Sequence variation in an antibody Fv designed against a Vagococcus DUF3343 protein

The starting design is an antibody Fv whose loops sit across a helix and the neighbouring loops of a DUF3343 domain-containing protein from Vagococcus. All structures and outcomes described here are computed rather than measured, and each variant is judged at its predicted interface.

Target: MDYLVAFNSTHQAMEVELWIKEAQLNARLIPTPESIAASCGLALKFNESSLASIVQHLRKNNQQVDMYQIVIDQQKLKTYVRCQMEGVLNE

Starting design: VH: EVQLVESGGGLVQPGGSLRLSCAASGFTVSDYLIHWVRQAPGKGLEWVAYILNYVDFTSYADSVKGRFTISADTSKNTAYLQMNSLRAEDTAVYYCARLDLFSDPDYATGYWGQGTLVTVSS VL: DIQMTQSPSSLSASVGDRVTITCRASQSIDNYLAWYQQKPGKAPKLLIYSASSLASGVPSRFSGSRSGTDFTLTISSLQPEDFATYYCQQHMGNTATFGQGTKVEIK

Structure prediction before any mutation:
Amino acid sequence: MDYLVAFNSTHQAMEVELWIKEAQLNARLIPTPESIAASCGLALKFNESSLASIVQHLRKNNQQVDMYQIVIDQQKLKTYVRCQMEGVLNE
Amino acid sequence: EVQLVESGGGLVQPGGSLRLSCAASGFTVSDYLIHWVRQAPGKGLEWVAYILNYVDFTSYADSVKGRFTISADTSKNTAYLQMNSLRAEDTAVYYCARLDLFSDPDYATGYWGQGTLVTVSS
Amino acid sequence: DIQMTQSPSSLSASVGDRVTITCRASQSIDNYLAWYQQKPGKAPKLLIYSASSLASGVPSRFSGSRSGTDFTLTISSLQPEDFATYYCQQHMGNTATFGQGTKVEIK
């Protein structure tokens, strides 16, 4: 299961990317997909292996972000389903 | 030590072009937001553009869109500002800056170059 | 672009005075606001980030606050070295717009 976090500021995105590198997590900064209404145009893509660490970091630091699950349909099209950080950790 | 050194300023006629350079040392330029900020003589600061080259992300002030292009060359550790269709109101000292406007106090900082003067005059 | 309206454009004050400078954003910018000090012939220096946090080495007489889209820089007791021009900068979204500046002069 892959996830996406959309940022509200380019500087916020860069700060989180710096932490990702220091923590050696499998995650990368990408341009926000056009189907997502994002304020800055940068997003962090990662999978379940990094989910708990990233969500805990964002919550600990009061980072205001929009979070999505990446869902791939039978036609291999990506859709982005809005989710809450609390809900994904309970899975 | 982090340093930024601007170069390429000078006198140019309206409608002309210049390319400014921002040579970085002490860090990899492609990994950080690099700003260009200008200041007309006796006037305030005006943000011009920034780049995060790692993800090929750029943004421009409305006053320069379509005329200015920000870029970076990782092999030279240098950012550039290509300025075309120059106007009198583009006359300013141009600074490059690395502005780490982060929430973590251990990482929040700002580094500025010394500035390079661009004069657009007939 | 998000517009930052800074006031006053200039003020005169004496050493020891309390000085207040205001920036208003044209839309919500959360806490993505920085304050800078600039002296003649020098590049700006970061004072405040995240609306209210002091940058490293900045004296505690400087403080920042937010009320909605209104942001305030306060110098609680002005010192001789504080006579300079001050700028706010928003960095919400993908822009980084400055206010027009406030020149603080000796009375």

Numbering is sequential along each chain. Binder residues are marked VH or VL, and unmarked residues belong to the target. Along the helix, VH F102 rests on M14, E15 and L18, while VH S103 and VH D104 hydrogen-bond to E15. VH Y54 lies against E17, and VH F57 covers T10, G41 and L42. The backbone of VL G93 pairs with that of N8 and T10. Each variant is built on, and compared with, the best design so far, called the template.

If VH Y54R/F102Y/D104N is made, the Fv is predicted to bind better, and this variant becomes the template. VH R54 replaces packing on E17 with a salt bridge, despite the nearby positive charge of K21. VH Y102 keeps M14 and E15 but leaves L18, and VH N104 retains the backbone bond to E15. The new charge pair may outweigh losses elsewhere, including the bridge from VH D31 to K21, but no mutation is tested alone.

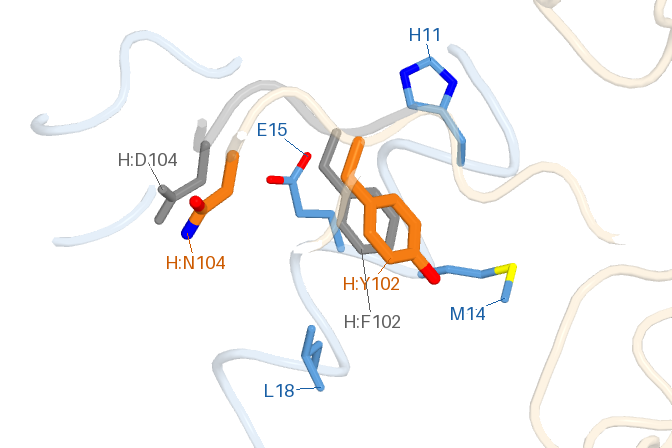
VH F102Y/D104N near M14, E15 and L18, with old side chains gray, new ones orange and target residues blue. Each close-up shows one of several predicted models, with close polar atoms joined by dashes; some don't hold up in repeat predictions, and the text doesn't count them.

As a result of VH L33I/R54Y with VL N94G, predicted affinity decreases. VH I33 shifts from M14 to H11, VH Y54 offers E17 a hydrogen bond and packing in place of the salt bridge, and VL G94 gives up the packing on C40. The loss fits a preference for positive charge opposite E17, although either accompanying mutation could contribute.

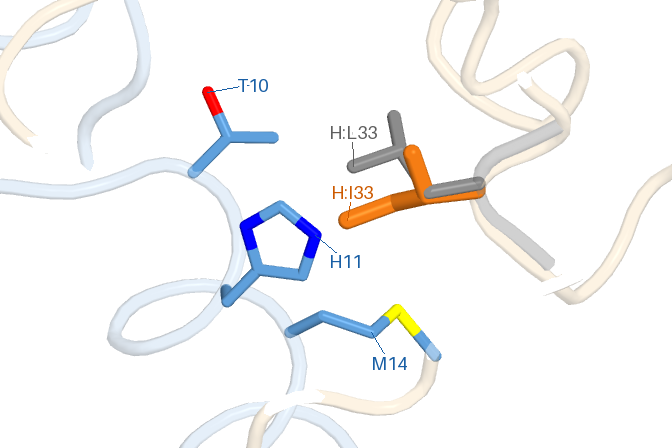
VH L33I beside T10, H11 and M14.

VH Y32N/N104S/Y107T yields a binder expected to grip the target less firmly than the template. VH position 32 only grazes M14 with either residue. VH S104 loses the backbone bond to E15, and VH T107 still touches L18 but lacks the tyrosine's hydrogen bond to E22, presumably because threonine is too short.

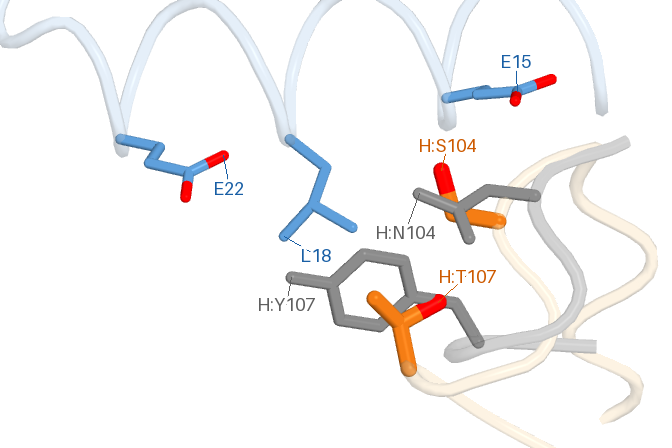
VH N104S/Y107T alongside E15, L18 and E22.

If VH Y107D and VL G93R are engineered into the template, the modelled target finds it a looser partner. The aspartate holds neither L18 nor E22, plausibly because a small acid suits neither a hydrophobic side chain nor another acid. VL R93 keeps the backbone pairing with N8 and reaches the backbone of A38, but the bonds to T10 disappear.

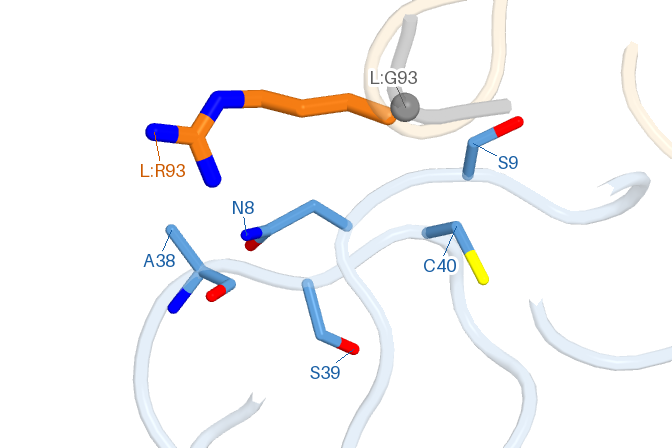
VL G93R near N8, S9 and A38 to C40.

VH D31G/S103G with VL N94Y is a predicted loss for binding. VL Y94 trades packing on C40 for a broader patch and hydrogen-bonds to the backbones of F7 and L42. However, VH G103 and VH N104 no longer bond to E15, while VH position 31 stays marginal. The added contacts apparently cannot compensate for releasing E15.

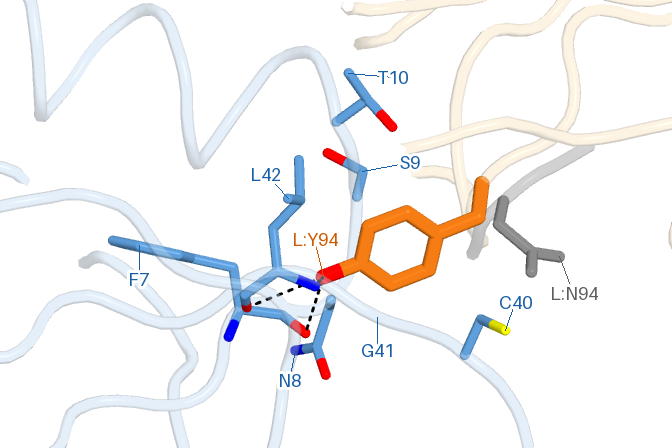
VL N94Y among F7 to T10 and C40 to L42.

If VH Y102F and VL G93R are made, the Fv is predicted to bind about equally well, and the template is retained. VH F102 adds H11 and L18 to its packing, although VH Y107 comes off L18. VL R93 here preserves the bonds to N8 and T10. Neither the hydroxyl of VH Y102 nor glycine at VL position 93 appears indispensable.

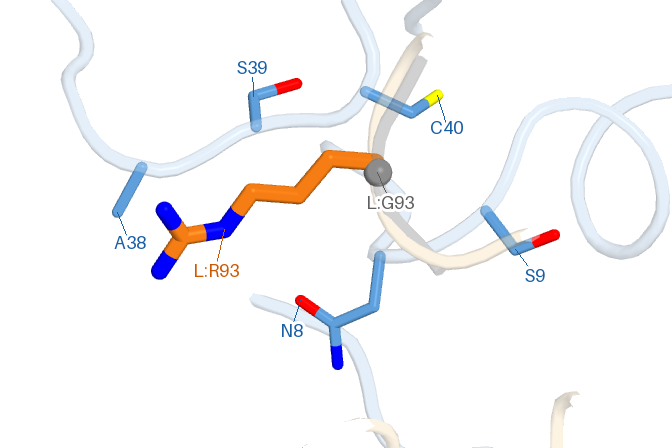
VL G93R with N8, S9 and A38 to C40.

As a result of VH D31E/R54D with VL Y32T, computed affinity falls sharply. The variant cannot be placed reliably, so only its former contacts offer guidance. VH D54 would set an acid against E17 where a salt bridge stood, and VL T32 lacks the ring that lay on S9 and Q12. Either could be costly.

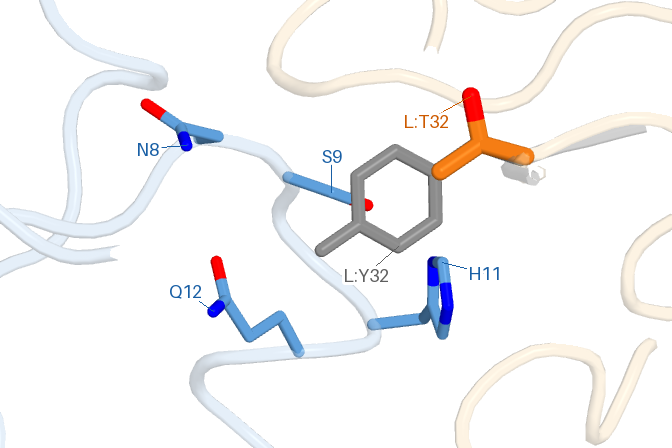
VL Y32T near S9, H11 and Q12, with the variant laid onto the template's pose.

VH Y50F/F57L with VL N94Y yields a binder predicted to hold the target less firmly. Lacking a hydroxyl, VH F50 cannot hydrogen-bond to T10, and VH L57 exchanges G41 for C40. VL Y94 again makes extensive contacts, and again the bonds from VH N104 to E15 and VL Y32 to Q12 vanish. The recurrence suggests that its bulk may displace other parts of the interface.

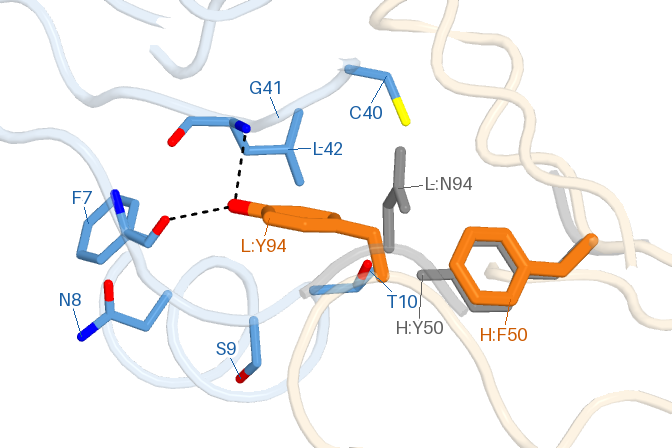
VL N94Y and VH Y50F around F7 to T10 and C40 to L42.

If VL G93A/N94L is introduced, the target is expected to find the Fv a far looser partner. No dependable pose emerges to show what becomes of the bonds to N8 and T10 or the packing on C40. Since arginine can be accommodated at VL position 93, simple crowding by alanine is an insufficient explanation.

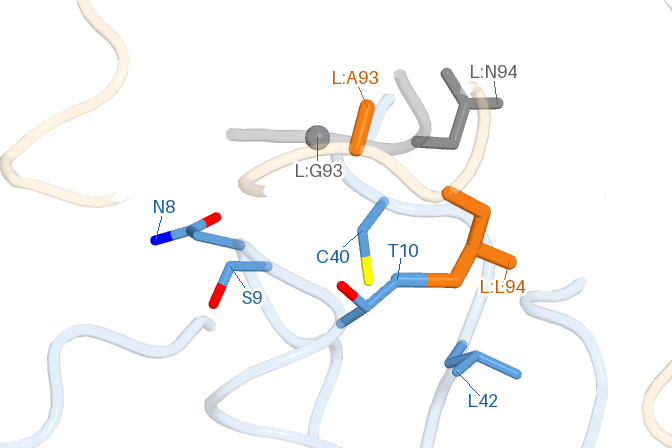
VL G93A/N94L beside N8, T10, C40 and L42.

VH Y102L/S103P with VL G93R is a large loss for predicted binding. VH L102 still packs on the helix, and VL R93 keeps part of the backbone bonding. Proline, however, has neither serine's hydroxyl nor a backbone NH, and VH P103 merely rests against E15. The bonds from VH N104 to E15 and VH Y107 to E22 also go, suggesting a disturbance along the loop.

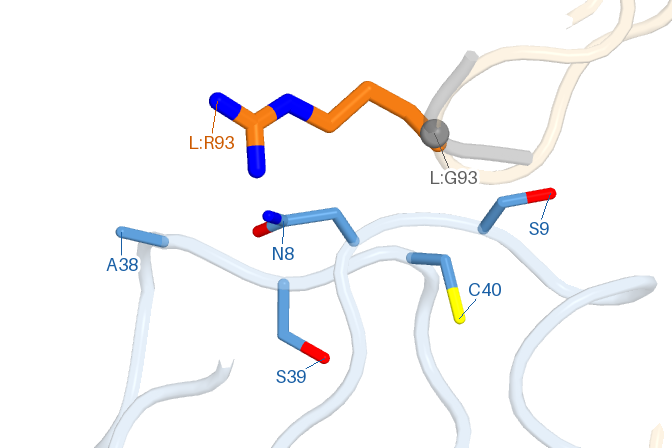
VL G93R alongside N8, S9 and A38 to C40.

If VH L101S/Y102G is made, the modelled Fv binds far worse. VH position 101 makes only glancing contact before and after, but VH G102 has no ring to cover M14 and E15. Hydrogen bonds to T10, E15 and E22 are lost elsewhere. Reduced packing and a more flexible loop probably both contribute.

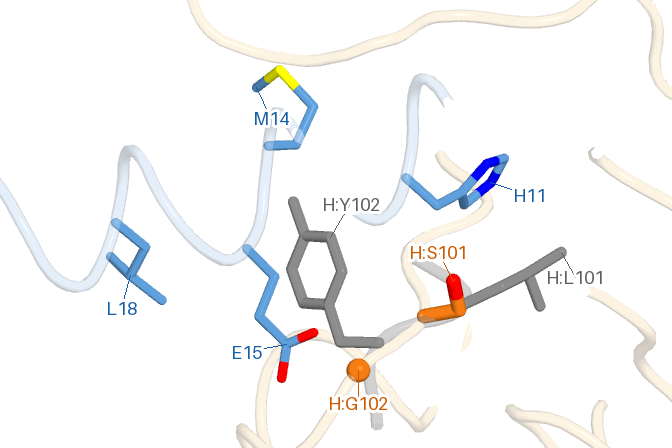
VH L101S/Y102G near H11, M14, E15 and L18.

As a result of VH L33I with VL Y32S, expected affinity decreases. VH I33 keeps the leucine's contacts with T10 and M14, whereas VL S32 loses Q12 and only brushes S9. Neighbouring backbone bonds from VL H91 and VL G93 are also reduced, so the tyrosine may help seat VL against the start of the helix.

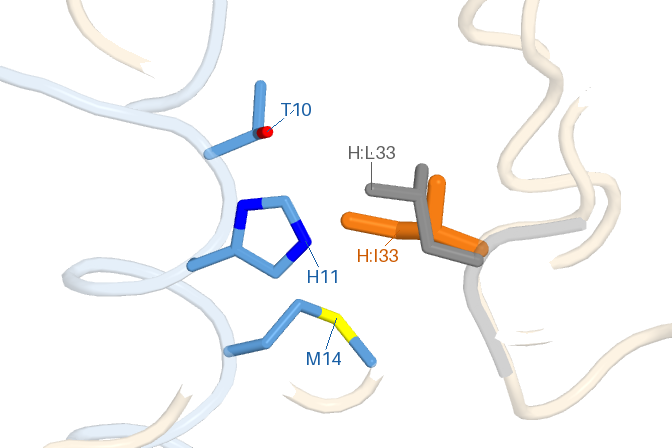
VH L33I with T10, H11 and M14.

VH R54K with VL M92D/G93M yields a binder with a weaker predicted grip. Lysine preserves the salt bridge to E17. VL D92 exchanges packing on N8 for a backbone bond to S9, and VL M93 loses steady contact altogether. The rearranged VL loop seems the likelier cause, even though VL N94 gains hydrogen bonds.

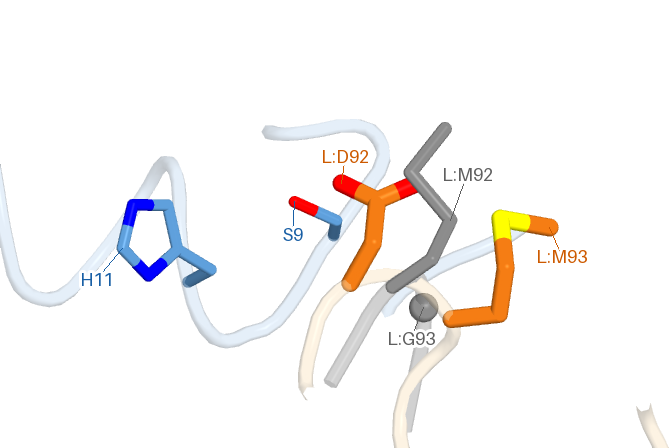
VL M92D/G93M near S9 and H11, with the template laid onto the variant's pose.

If VH D31I/Y102I/S103H is engineered in, the Fv is predicted to become a looser partner. VH I31 makes no steady contact, and VH I102 still packs on M14 and E15. VH H103 keeps the backbone bond to E15 but loses the side-chain bond, while VH N104 and VH Y107 lose their bonds to E15 and E22. A small hydroxyl may fit beside E15 better than an imidazole ring.

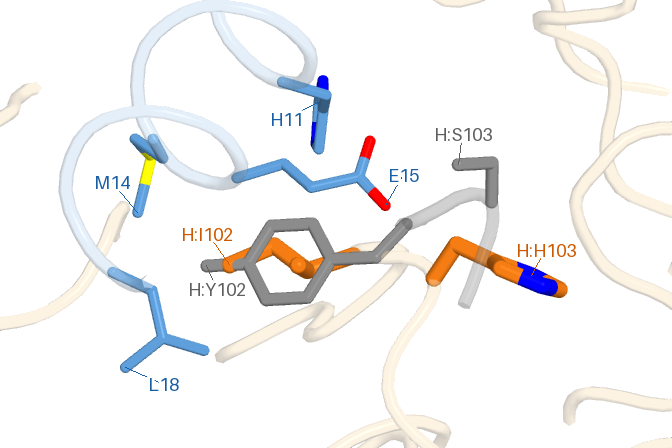
VH Y102I/S103H beside H11, M14, E15 and L18.

VH L33Y with VL D30Y is a predicted gain for binding, and this variant becomes the template. VH Y33 packs on M14 but leaves T10, and VL Y30 has no steady contact where the aspartate grazed Q64. Elsewhere, VH Y102 moves from E15 to L18, VL M92 meets S9, and VL N94 bonds to the backbone of C40, while VH N104 releases E15. These exchanges suggest a modest reseating, but they do not clearly explain the gain or assign it to either mutation.

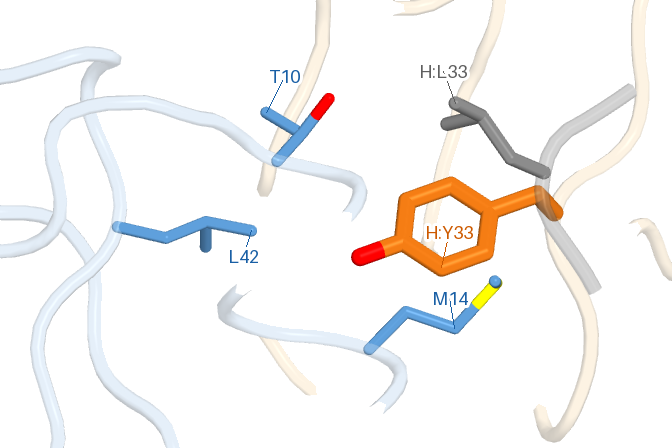
VH L33Y near T10, M14 and L42.

If VH S103N and VL Y32F/G93Y are made, the Fv is expected to bind far worse than this new template. The replaced residues bond to E15, pack on H11 and bond to T10, respectively. The variant has no trustworthy pose, so disruption of these anchors by the larger asparagine and tyrosine remains conjecture.

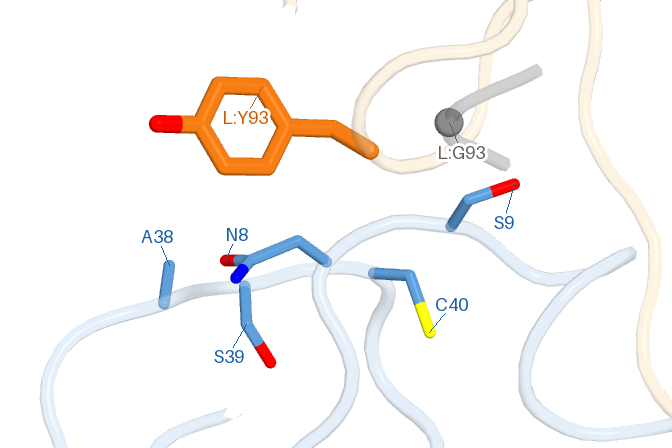
VL G93Y beside N8, S9 and A38 to C40.

As a result of VH Y102G with VL M92W, predicted affinity drops steeply, and the binding geometry is uncertain. Glycine removes the ring that covered M14 and L18, while tryptophan adds bulk where methionine met S9. Both variants carrying VH G102 fare very poorly, which supports a need for packing there without isolating it.

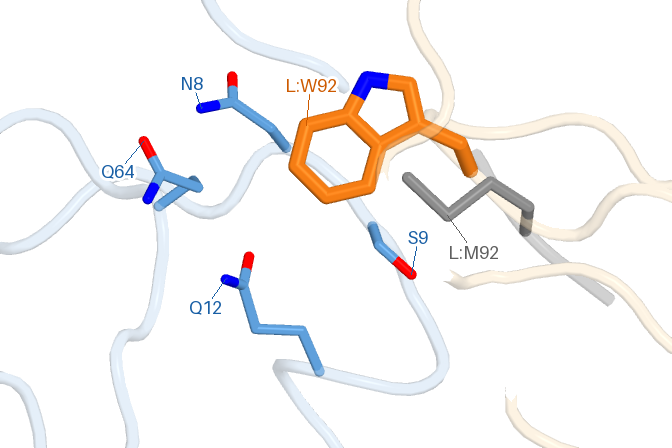
VL M92W near N8, S9, Q12 and Q64.

VH F57G/L101T yields a binder computed to grip far less firmly, with no reliable placement on the target. In the template, VH F57 lies across T10, G41 and L42, whereas VH L101 only skims the helix. Removal of the phenyl ring is thus the more obvious explanation, although VH L101 could support the shape of its loop.

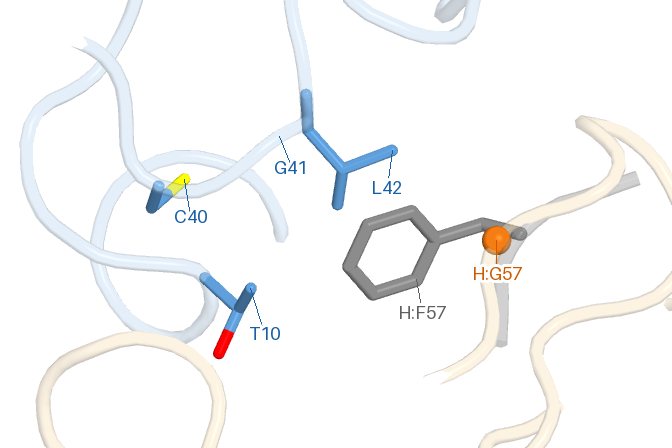
VH F57G near T10, G41 and L42, with the variant laid onto the template's pose.

The best design overall carries VH L33Y/Y54R/F102Y/D104N and VL D30Y. It is predicted to bind far better than the starting design, with moderate confidence in the modelled interface.

Final design: VH: EVQLVESGGGLVQPGGSLRLSCAASGFTVSDYYIHWVRQAPGKGLEWVAYILNRVDFTSYADSVKGRFTISADTSKNTAYLQMNSLRAEDTAVYYCARLDLYSNPDYATGYWGQGTLVTVSS VL: DIQMTQSPSSLSASVGDRVTITCRASQSIYNYLAWYQQKPGKAPKLLIYSASSLASGVPSRFSGSRSGTDFTLTISSLQPEDFATYYCQQHMGNTATFGQGTKVEIK

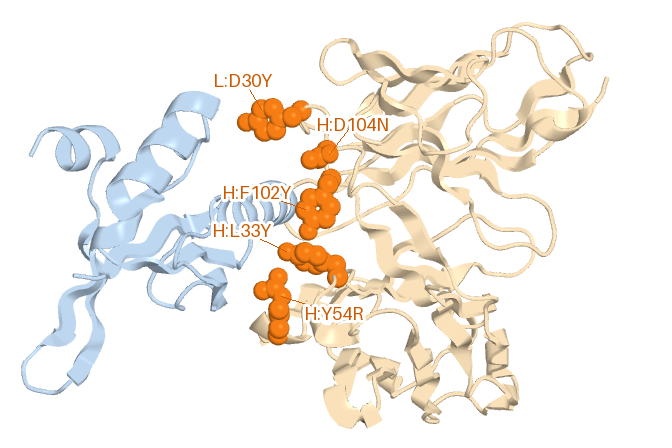
The final complex, with the target pale blue, the binder pale orange and side chains that differ from the start as orange spheres.

Because every variant combines mutations, preferences at single positions are inferences. The predictions favor a binder that covers the helix's hydrophobic residues and supplies partners for its glutamates. Aromatic rings at VH positions 33 and 102 cover M14, with tyrosine or phenylalanine apparently acceptable at the latter, and VH Y107 spans L18 and E22. A small hydrogen-bond donor, VH S103, suits E15, and a positive side chain, VH R54, suits E17.

Around T10, the predictions favor the hydroxyl of VH Y50, the ring of VH F57 and a backbone at VL position 93 that stays within bonding distance, with VL Y32 near H11 and VL N94 against C40. They disfavor acids facing E17 or E22, small residues in place of the interface aromatics, and replacement of VH S103. Added bulk that wins local contacts while established hydrogen bonds are lost, as in the variants carrying VL Y94, is likewise best avoided.